Redesigning a small helical binder against a flavodoxin-like domain

The target is a flavodoxin-like domain-containing protein from a Spirochaetota bacterium, possibly one domain of a longer chain.

Target sequence: MSNVLIVYHTFTGKTEKMAKSVAEGVRSVQGAEVTLKKAAETDPEEFVQADAVAFGAPNTFGGMAGVLQEFFERAWAVHEKTSGKPAVAFTCEMPDETGALKEIEKFFSFYGLQAASEGIAAPGDAGEKELAECKKLGQRLGEASKK

The binder is a minibinder of 68 residues.

Starting binder sequence: SRRRSLFEVALTAHFVKEGTIPWREEVKEYLANLLAAAGDEEGARRVREAKTKEEAIRILEERVRELQ

Backbone model:
């Protein structure tokens, strides 16, 4: 049984909505479990223990929200223990023209993570199309977590 | 903060090592200033005086590890 950890920050619930769709996708994968946690409430040891991870945050004009960045800063103490995990990213609030997904994905190389799929950016609030893509993202991550 | 400055040093050095950030005098000075902001004036001086990227990176990693 693999464990997928979804770490996210949300201002208005929009990112949480996407995170819940990713979690639904993971749950649809036999042999994968999911834990959905806000970044401020996530202990870095949970990152170490997870088989795969997803990171989500609102797009804040050229970056991820500071709460998620603070999570990555706290995780620095354990960064040598995170290598090899599949990972995905997702954002909302703005089109990804500012590179918010890329900002999150920069931490993949620092933490030795392997992108399991291209990330998803909803240009505002995620509609049914983006949520369906989030579910597919979670399915891909759940399948990757079993390897 | 001191911890945030050190994290930024570790992160930037990582990207320099992997080639995502080109090694330039501006980057060297930026990293030295972050060490100084963290209270490590000796490390900042050593980085500014480094003759190669490899020497600078070695110093940066050493100082971050000691100060972390």
């Amino acid at each position: 049984m693999s464990n997928v950890l979804i770490v996210y920050h949300t201002f208005t619930g929009k990112t949480e909505k996407m995170a819940k769709s990713v979690a639904e996708g993971v749950r649809s994968v036999q042999g994968a479990e999911v834990t959905l946690k806000k970044a401020a409430e996530t202990d870095p040891e949970e990152f170490v223990q997870a088989d795969a991870v997803a990171f989500g945050a609102p797009n804040t004009f050229g970056g991820m929200a500071g709460v998620l960045q603070e999570f990555f800063e706290r995780a620095w103490a354990v960064h040598e223990k995170t290598s090899g995990k599949p990972a995905v990213a997702f954002t909302c609030e703005m089109p990804d023209e500012t590179g918010a997904l890329k900002e999150i994905e920069k931490f993949f190389s620092f933490y030795g993570l392997q992108a399991a799929s291209e990330g998803i950016a909803a240009p505002g609030d995620a509609g049914e199309k983006e949520l369906a893509e989030c579910k597919k993202l979670g399915q891909r991550l759940g399948e990757a977590s079993k390897k | 903060s001191r911890r945030r400055s050190l994290f930024e040093v570790a992160l930037t050095a990582h990207f320099v090592k992997e080639g995502t950030i080109p090694w330039r005098e501006e980057v060297k000075e930026y990293l030295a200033n972050l060490l100084a902001a963290a209270g490590d004036e000796e490390g900042a001086r050593r980085v500014r005086e480094a003759k190669t990227k490899e020497e600078a990176i070695r110093i940066l990693e050493e100082r971050v590890r000691e100060l972390q």

Structures and binding effects here are all computed, and only experiments could confirm them.

The site lies on target helices. One group of residues is Gln69, Glu70, Phe72, Glu73 and Trp76; the other is Lys106, Phe107, Ser109, Phe110 and Tyr111. It therefore combines an aromatic surface with acidic residues on one side and a lysine on the other.

The starting binder meets this site mostly with its first helix. Binder Phe7 packs against target Phe72, Glu73, Trp76, Phe107 and Phe110. Around it, Leu6 and Ala10 pack on Trp76, and Leu11 packs on Phe107 and Phe110. Arg4 forms a salt bridge with Glu73, and its backbone also hydrogen-bonds to that residue. Further along, His14 and Glu18 hydrogen-bond to Ser109, His14 also packs on Phe110, and Phe15 packs on Lys106. From near the binder's C-terminus, Val64 and Gln68 add contacts to Trp76.

Each round below replaces residues in the best design so far, called the baseline.

1. Round 1 makes three replacements in the first helix: Arg3 to Glu, Phe7 to Leu and Phe15 to Ile. The variant scores far below the baseline, which stays unchanged. In the baseline, Arg3 lies only loosely against target Glu73, Trp76 and Ala77, Phe7 fills the aromatic center, and Phe15 covers Lys106. The model finds no reliable placement for the variant, so its new contacts cannot be read. A likely contributor is the acidic Glu3 facing an already acidic patch, but the three effects cannot be separated.

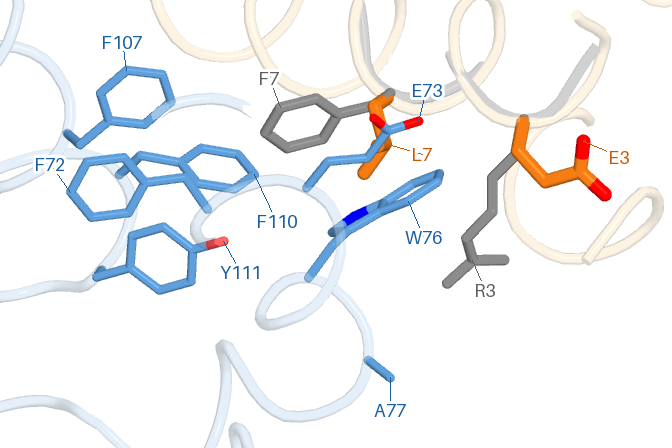
Close-up of Phe7 to Leu and Arg3 to Glu laid onto the earlier design's pose, with the old side chains gray, the new ones orange and target residues including Phe72, Glu73, Trp76, Phe107 and Phe110 blue. In every panel, a dashed line is a polar contact in that particular model; the discussion ignores those that don't recur across predictions.

2. Round 2 replaces Phe7 with Tyr and Phe15 with Met. Predicted affinity decreases sharply, and the baseline is kept. Tyr7 remains aromatic but brings a hydroxyl group to a position surrounded largely by target Phe72, Trp76, Phe107 and Phe110. That added polarity may be poorly tolerated there. Met15 changes the contact with Lys106 at the same time, and the binder's position is again unresolved, so neither replacement can be blamed alone.

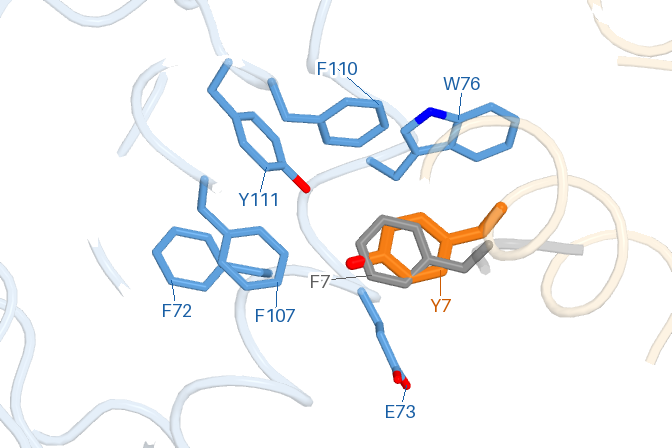
Close-up of Phe7 to Tyr, with target residues including Phe72, Glu73, Trp76, Phe107 and Phe110.

3. Round 3 pairs Arg4 to Gln with Leu11 to Pro. It is expected to be a much weaker binder, so neither replacement is carried forward. Arg4 supplies a positive charge to target Glu73, which neutral Gln cannot match. Leu11 packs on Phe107 and Phe110 from the middle of the helix, where proline is generally disruptive. Either change could plausibly contribute to the loss of a dependable predicted complex.

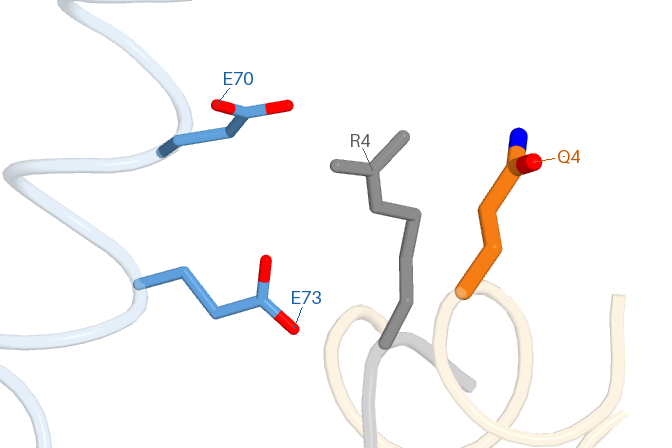
Close-up of Arg4 to Gln laid onto the earlier design's pose, with target Glu70 and Glu73.

4. Round 4 replaces Phe15 with Trp and, in the loop after the first helix, Ile21 with Glu. The pair scores above the baseline and both replacements are carried forward. Phe15 only packs on target Lys106; Trp15 keeps that packing and adds a hydrogen bond from its side chain to the Lys106 backbone. Glu21 has no steady target contact, as was true of Ile21. Arg3 also gains packing on Trp76. The larger, hydrogen-bonding Trp offers a reasonable explanation, although the two replacements were not tested separately.

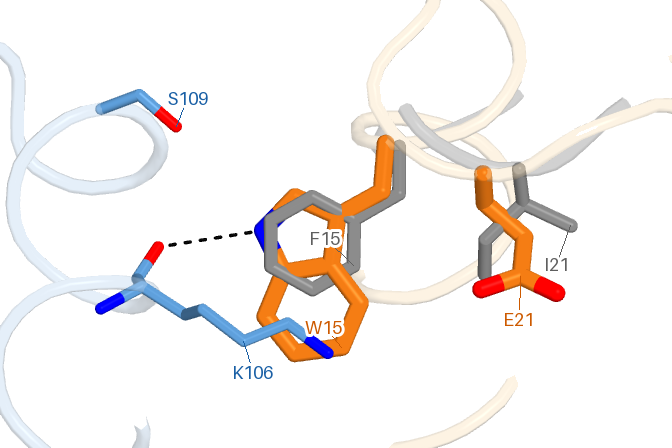
Close-up of Phe15 to Trp and Ile21 to Glu, with target Lys106 and Ser109.

5. Round 5 combines Phe7 to Leu with Gln68 to Phe, the latter at the binder's C-terminus. Predicted affinity falls steeply, leaving the round 4 design as the baseline. Phe7 spans five target residues, whereas Gln68 packs only on Trp76. Leu7 is smaller and lacks an aromatic ring, which may leave the center less well filled. Phe68 was introduced alongside it, however, and the model gives no trustworthy arrangement from which to judge either one.

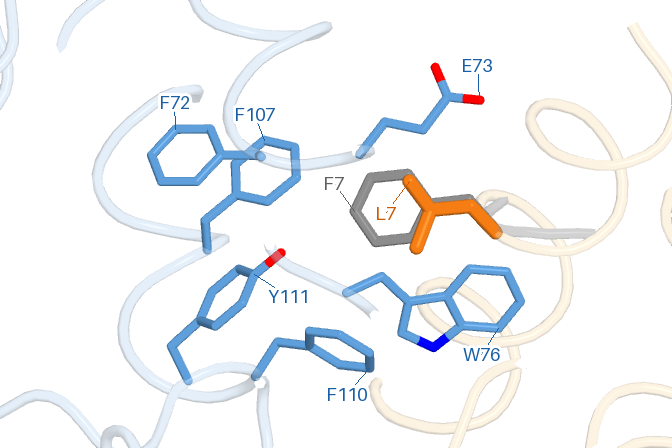
Close-up of Phe7 to Leu laid onto the earlier design's pose, with target residues including Phe72, Glu73, Trp76, Phe107 and Phe110.

6. Round 6 replaces Phe7 with Asp and Glu18 with Trp. This variant, too, scores far below the baseline and is dropped. Asp7 would put a negative charge among aromatic residues and beside target Glu73, an unfavorable setting on both counts. Glu18 sits near the end of the first helix and hydrogen-bonds to Ser109; Trp18 cannot reproduce its acidic chemistry. The prediction fails to settle on an interface, so the share of each replacement remains unknown.

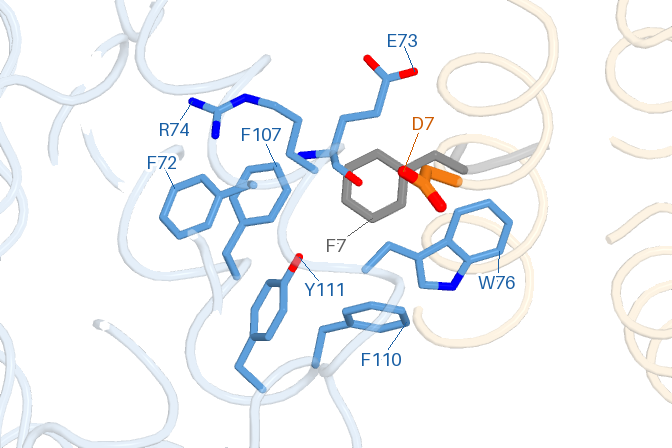
Close-up of Phe7 to Asp laid onto the earlier design's pose, with target residues including Phe72, Glu73, Trp76, Phe107 and Phe110.

7. Round 7 trims two side chains, Leu11 to Ala and Trp15 to Val. The result is expected to be a far weaker binder, and the baseline stands. Leu11 packs on target Phe107 and Phe110, while Trp15 packs on Lys106 and hydrogen-bonds to its backbone. Ala11 and Val15 both offer less surface, and Val15 has no side-chain group for that hydrogen bond. The combined loss of bulk is a plausible cause, with no way to divide it between the positions.

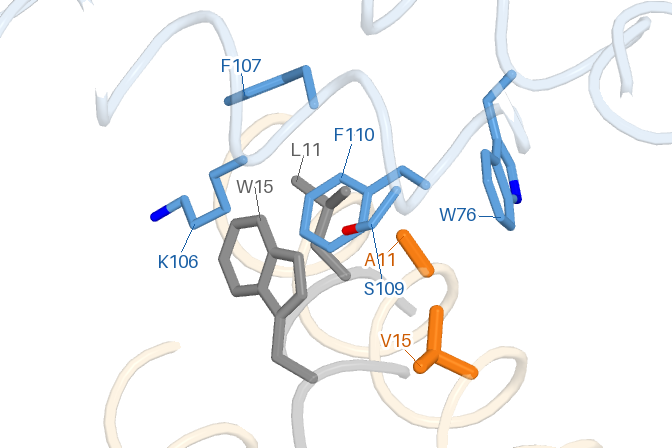
Close-up of Leu11 to Ala and Trp15 to Val, with target residues including Trp76, Lys106, Phe107 and Phe110.

8. Round 8 puts Phe at both of those positions: Leu11 to Phe and Trp15 to Phe. Predicted affinity again drops by a large margin, and neither replacement is kept. Phe15 loses the side-chain hydrogen bond to the Lys106 backbone, yet the starting design also carried Phe15 and still had a defined interface. Suspicion therefore leans toward the bulkier Phe11 against Phe107 and Phe110, though this remains an inference because the complex is poorly resolved.

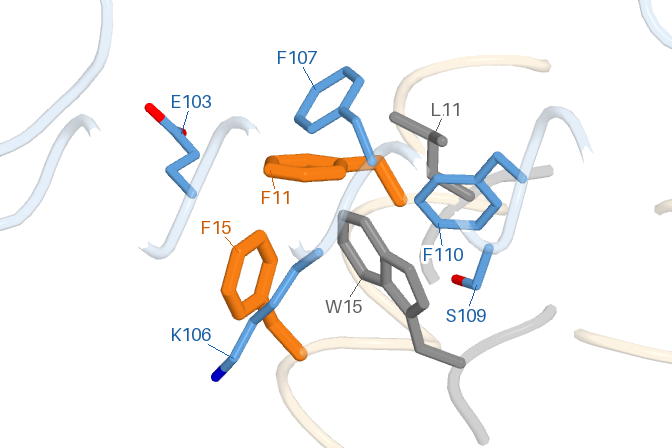
Close-up of Leu11 to Phe and Trp15 to Phe, with target residues including Lys106, Phe107, Ser109 and Phe110.

9. Round 9 makes the replacements Arg4 to Asn and Ala10 to Val. The variant scores far below the baseline, which is retained. In the baseline, Arg4 now forms salt bridges with both target Glu70 and Glu73, alongside its backbone hydrogen bond to Glu73. Asn4 is shorter and uncharged, so those salt bridges are not available to it. Ala10 packs on Trp76 and Phe110, and Val10 adds bulk there. Both changes are open to suspicion, and the model offers no stable complex to distinguish them.

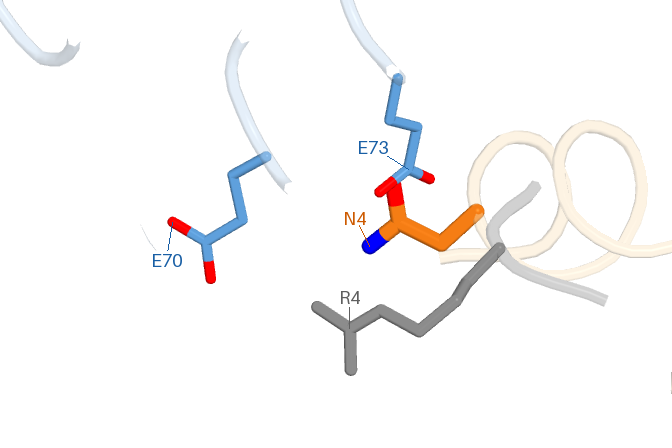
Close-up of Arg4 to Asn laid onto the earlier design's pose, with target Glu70 and Glu73.

10. Round 10 keeps Arg4 but tests Ala10 to Val again, now with Ser1 to Glu at the N-terminus. It is predicted to bind much more weakly, so the baseline does not move. Ser1 makes only slight contact with target Glu73, and Glu1 would bring like charge toward it. Val10 may be too large for the space beside Trp76 and Phe110. That reading fits both rounds containing Val10, but each includes a second replacement and neither yields a well-defined interface.

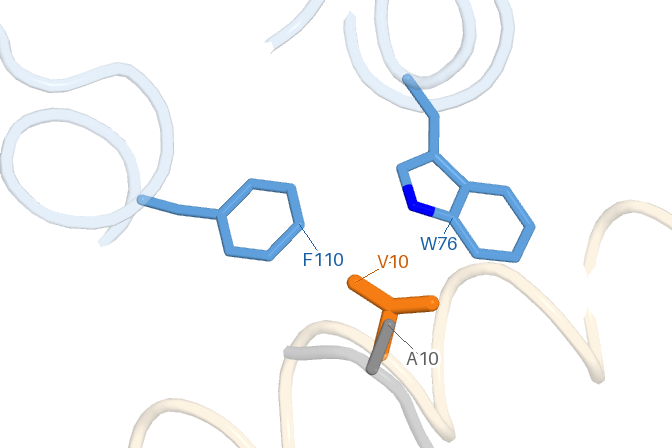
Close-up of Ala10 to Val laid onto the earlier design's pose, with target Trp76 and Phe110.

11. Round 11 replaces Trp15 with Leu and Glu25, in the second helix, with Pro. Predicted affinity decreases greatly, and both are discarded. Leu15 is nonpolar but cannot supply the side-chain hydrogen bond that Trp15 makes to the Lys106 backbone. Glu25 has no steady target contact, so any harm from Pro25 would more likely come through the binder's own fold. The absence of a dependable predicted pose leaves both explanations open.

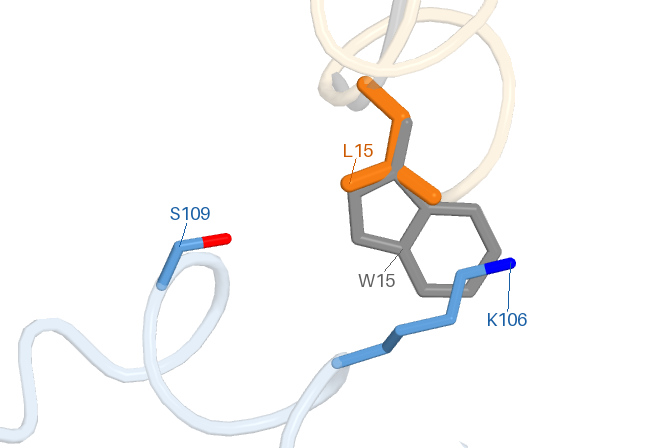
Close-up of Trp15 to Leu laid onto the earlier design's pose, with target Lys106 and Ser109.

12. Round 12 changes two neighbors, Leu6 to Ala and Phe7 to Leu. The design scores far below the baseline, which remains in place. Leu6 packs on target Trp76, and Phe7 covers Trp76 together with Phe72, Glu73, Phe107 and Phe110. Both replacements reduce side-chain size, so lost nonpolar contact is a reasonable inference. No definite interface emerges, and the separate costs of Ala6 and Leu7 cannot be assigned.

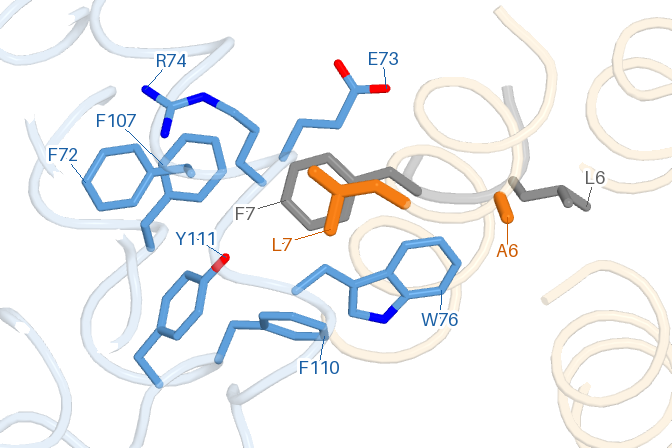
Close-up of Phe7 to Leu and Leu6 to Ala laid onto the earlier design's pose, with target residues including Phe72, Glu73, Trp76, Phe107 and Phe110.

13. Round 13 replaces Glu8 with Met in the first helix and Thr20 with Ile in the following loop. It scores far above the baseline, and both replacements are carried forward. Neither original residue has a steady target contact. Met8 now grazes Gln69, while Ile20 packs on Lys106. Elsewhere, Trp15 adds packing on Phe107, Glu21 forms a salt bridge with Lys106, and the His14 side chain hydrogen-bonds to the Phe110 backbone. Arg4 loses its salt bridge with Glu70, and Glu18 its hydrogen bond to Ser109. The fuller contact around Lys106 may explain the gain, but the pair was not split.

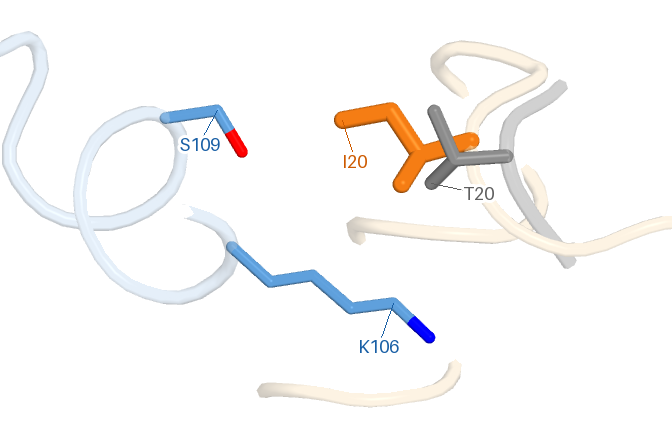
Close-up of Thr20 to Ile, with target Lys106 and Ser109.

14. Round 14 makes three replacements: Arg3 to Asn, Leu11 to Val and, in the second helix, Lys28 to Gln. Predicted affinity increases, and all three join the baseline. Arg3 packs on target Glu73, whereas Asn3 hydrogen-bonds to it. Val11 preserves the packing on Phe107 and Phe110 with a slightly smaller side chain. Position 28 has no steady target contact before or after. Arg4 regains its salt bridge with Glu70, while His14 loses its hydrogen bond to the Phe110 backbone. The added polar contacts with the acidic patch may help, but no single replacement can take the credit.

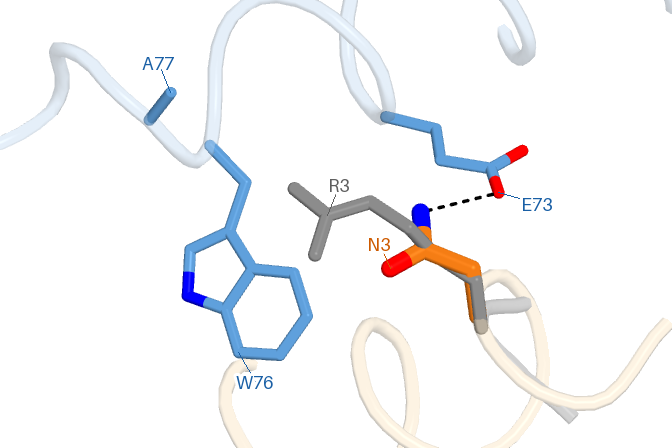
Close-up of Arg3 to Asn, with target Glu73, Trp76 and Ala77.

15. Round 15 combines Leu6 to Asp with Ala10 to Val. It is expected to be a far weaker binder, and the round 14 design remains the baseline. Leu6 packs on Trp76, so Asp6 would exchange a nonpolar contact for a charged group. Val10 again adds bulk beside Trp76 and Phe110. Either could be harmful, but the binder has no clear predicted position on the target and the two effects stay entangled.

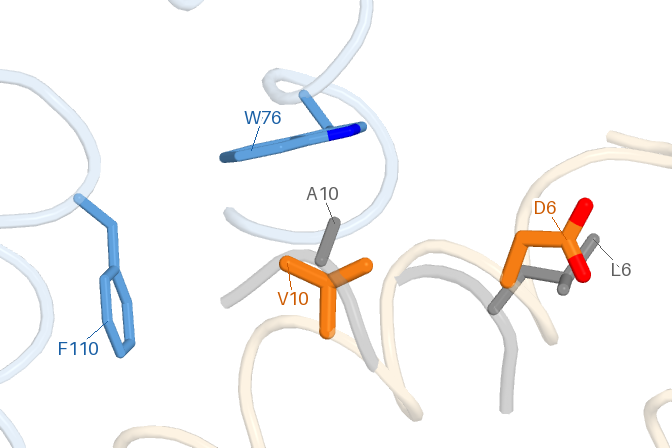
Close-up of Ala10 to Val and Leu6 to Asp, with target Trp76 and Phe110.

16. Round 16 replaces Arg4 with Gln and Glu21 with His. The variant scores far below the baseline, so neither is accepted. This time the interface can still be read. Gln4 retains the packing on target Glu73 and the backbone hydrogen bond to it, but the salt bridges with Glu70 and Glu73 disappear. At position 21, the salt bridge with Lys106 gives way to slight contact from His21. Loss of charge pairing at both ends is the likely reason, though its division between them is unknown.

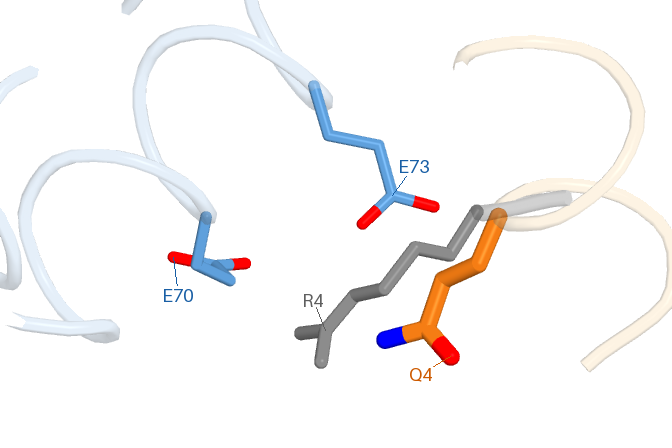
Close-up of Arg4 to Gln, with target Glu70 and Glu73.

17. Round 17 replaces Lys51 with Arg in a loop and Leu60 with Ala in the fourth helix. Its score is level with the baseline, and neither replacement is adopted. None of the old or new side chains has a steady target contact. Lys51 to Arg also preserves positive charge. The lack of direct involvement at the interface is consistent with the unchanged prediction.

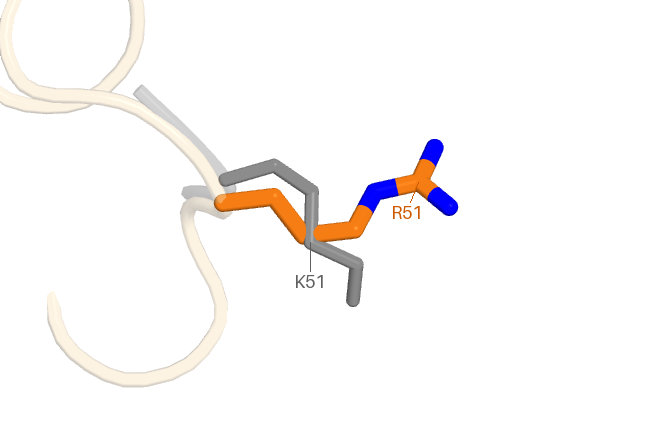
Close-up of Lys51 to Arg, with no target residue close enough to be drawn.

The best design overall is therefore the one from round 14, which scores far above the starting binder. It carries Asn3, Met8, Val11, Trp15, Ile20, Glu21 and Gln28.

Final binder sequence: SRNRSLFMVAVTAHWVKEGIEPWREEVQEYLANLLAAAGDEEGARRVREAKTKEEAIRILEERVRELQ

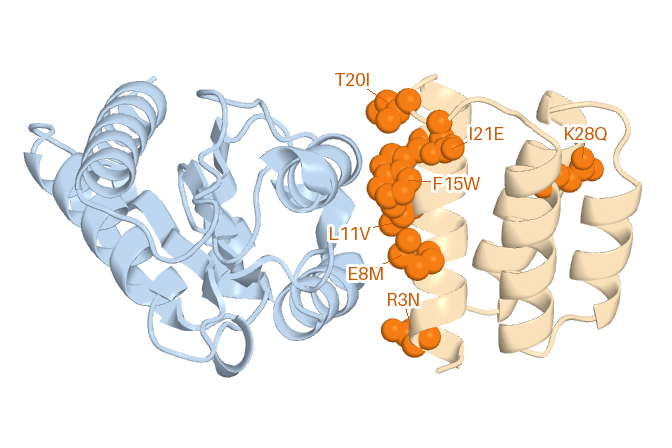
The whole final complex, with the target pale blue, the binder pale orange and the side chains that differ from the start shown as orange spheres.

What the predictions favor is a first helix with a nonpolar center and suitably charged or polar residues around it. Phe7 is the broadest contact: Leu, Tyr and Asp all appear in much weaker variants, though always with another replacement. Leu6 belongs against Trp76, where Ala and Asp fare poorly in combination. Ala10 should probably stay small, since Val10 accompanies a large loss in all three of its rounds. At position 11, a medium-sized nonpolar residue is favored. Leu and Val both appear in successful designs, while Ala, Phe and Pro do not.

Toward target Glu70 and Glu73, Arg4 is the favored choice. Gln and Asn both remove its charge, and every variant containing them is predicted to be much weaker. Asn3 can add a hydrogen bond to Glu73, while extra acidic residues near this patch look risky.

Around target Lys106, the best design uses Trp15 for packing and a hydrogen bond, Ile20 for nonpolar contact and Glu21 for a salt bridge. Smaller nonpolar residues at position 15 do poorly in every combination tried. Val64 and Gln68 provide supporting contact with Trp76, but Val64 was never varied and Gln68 changed only alongside Phe7. Away from the interface, conservative changes may matter little, but proline within a helix is best avoided. Because most rounds combine replacements, these are preferences to test one at a time, not settled rules.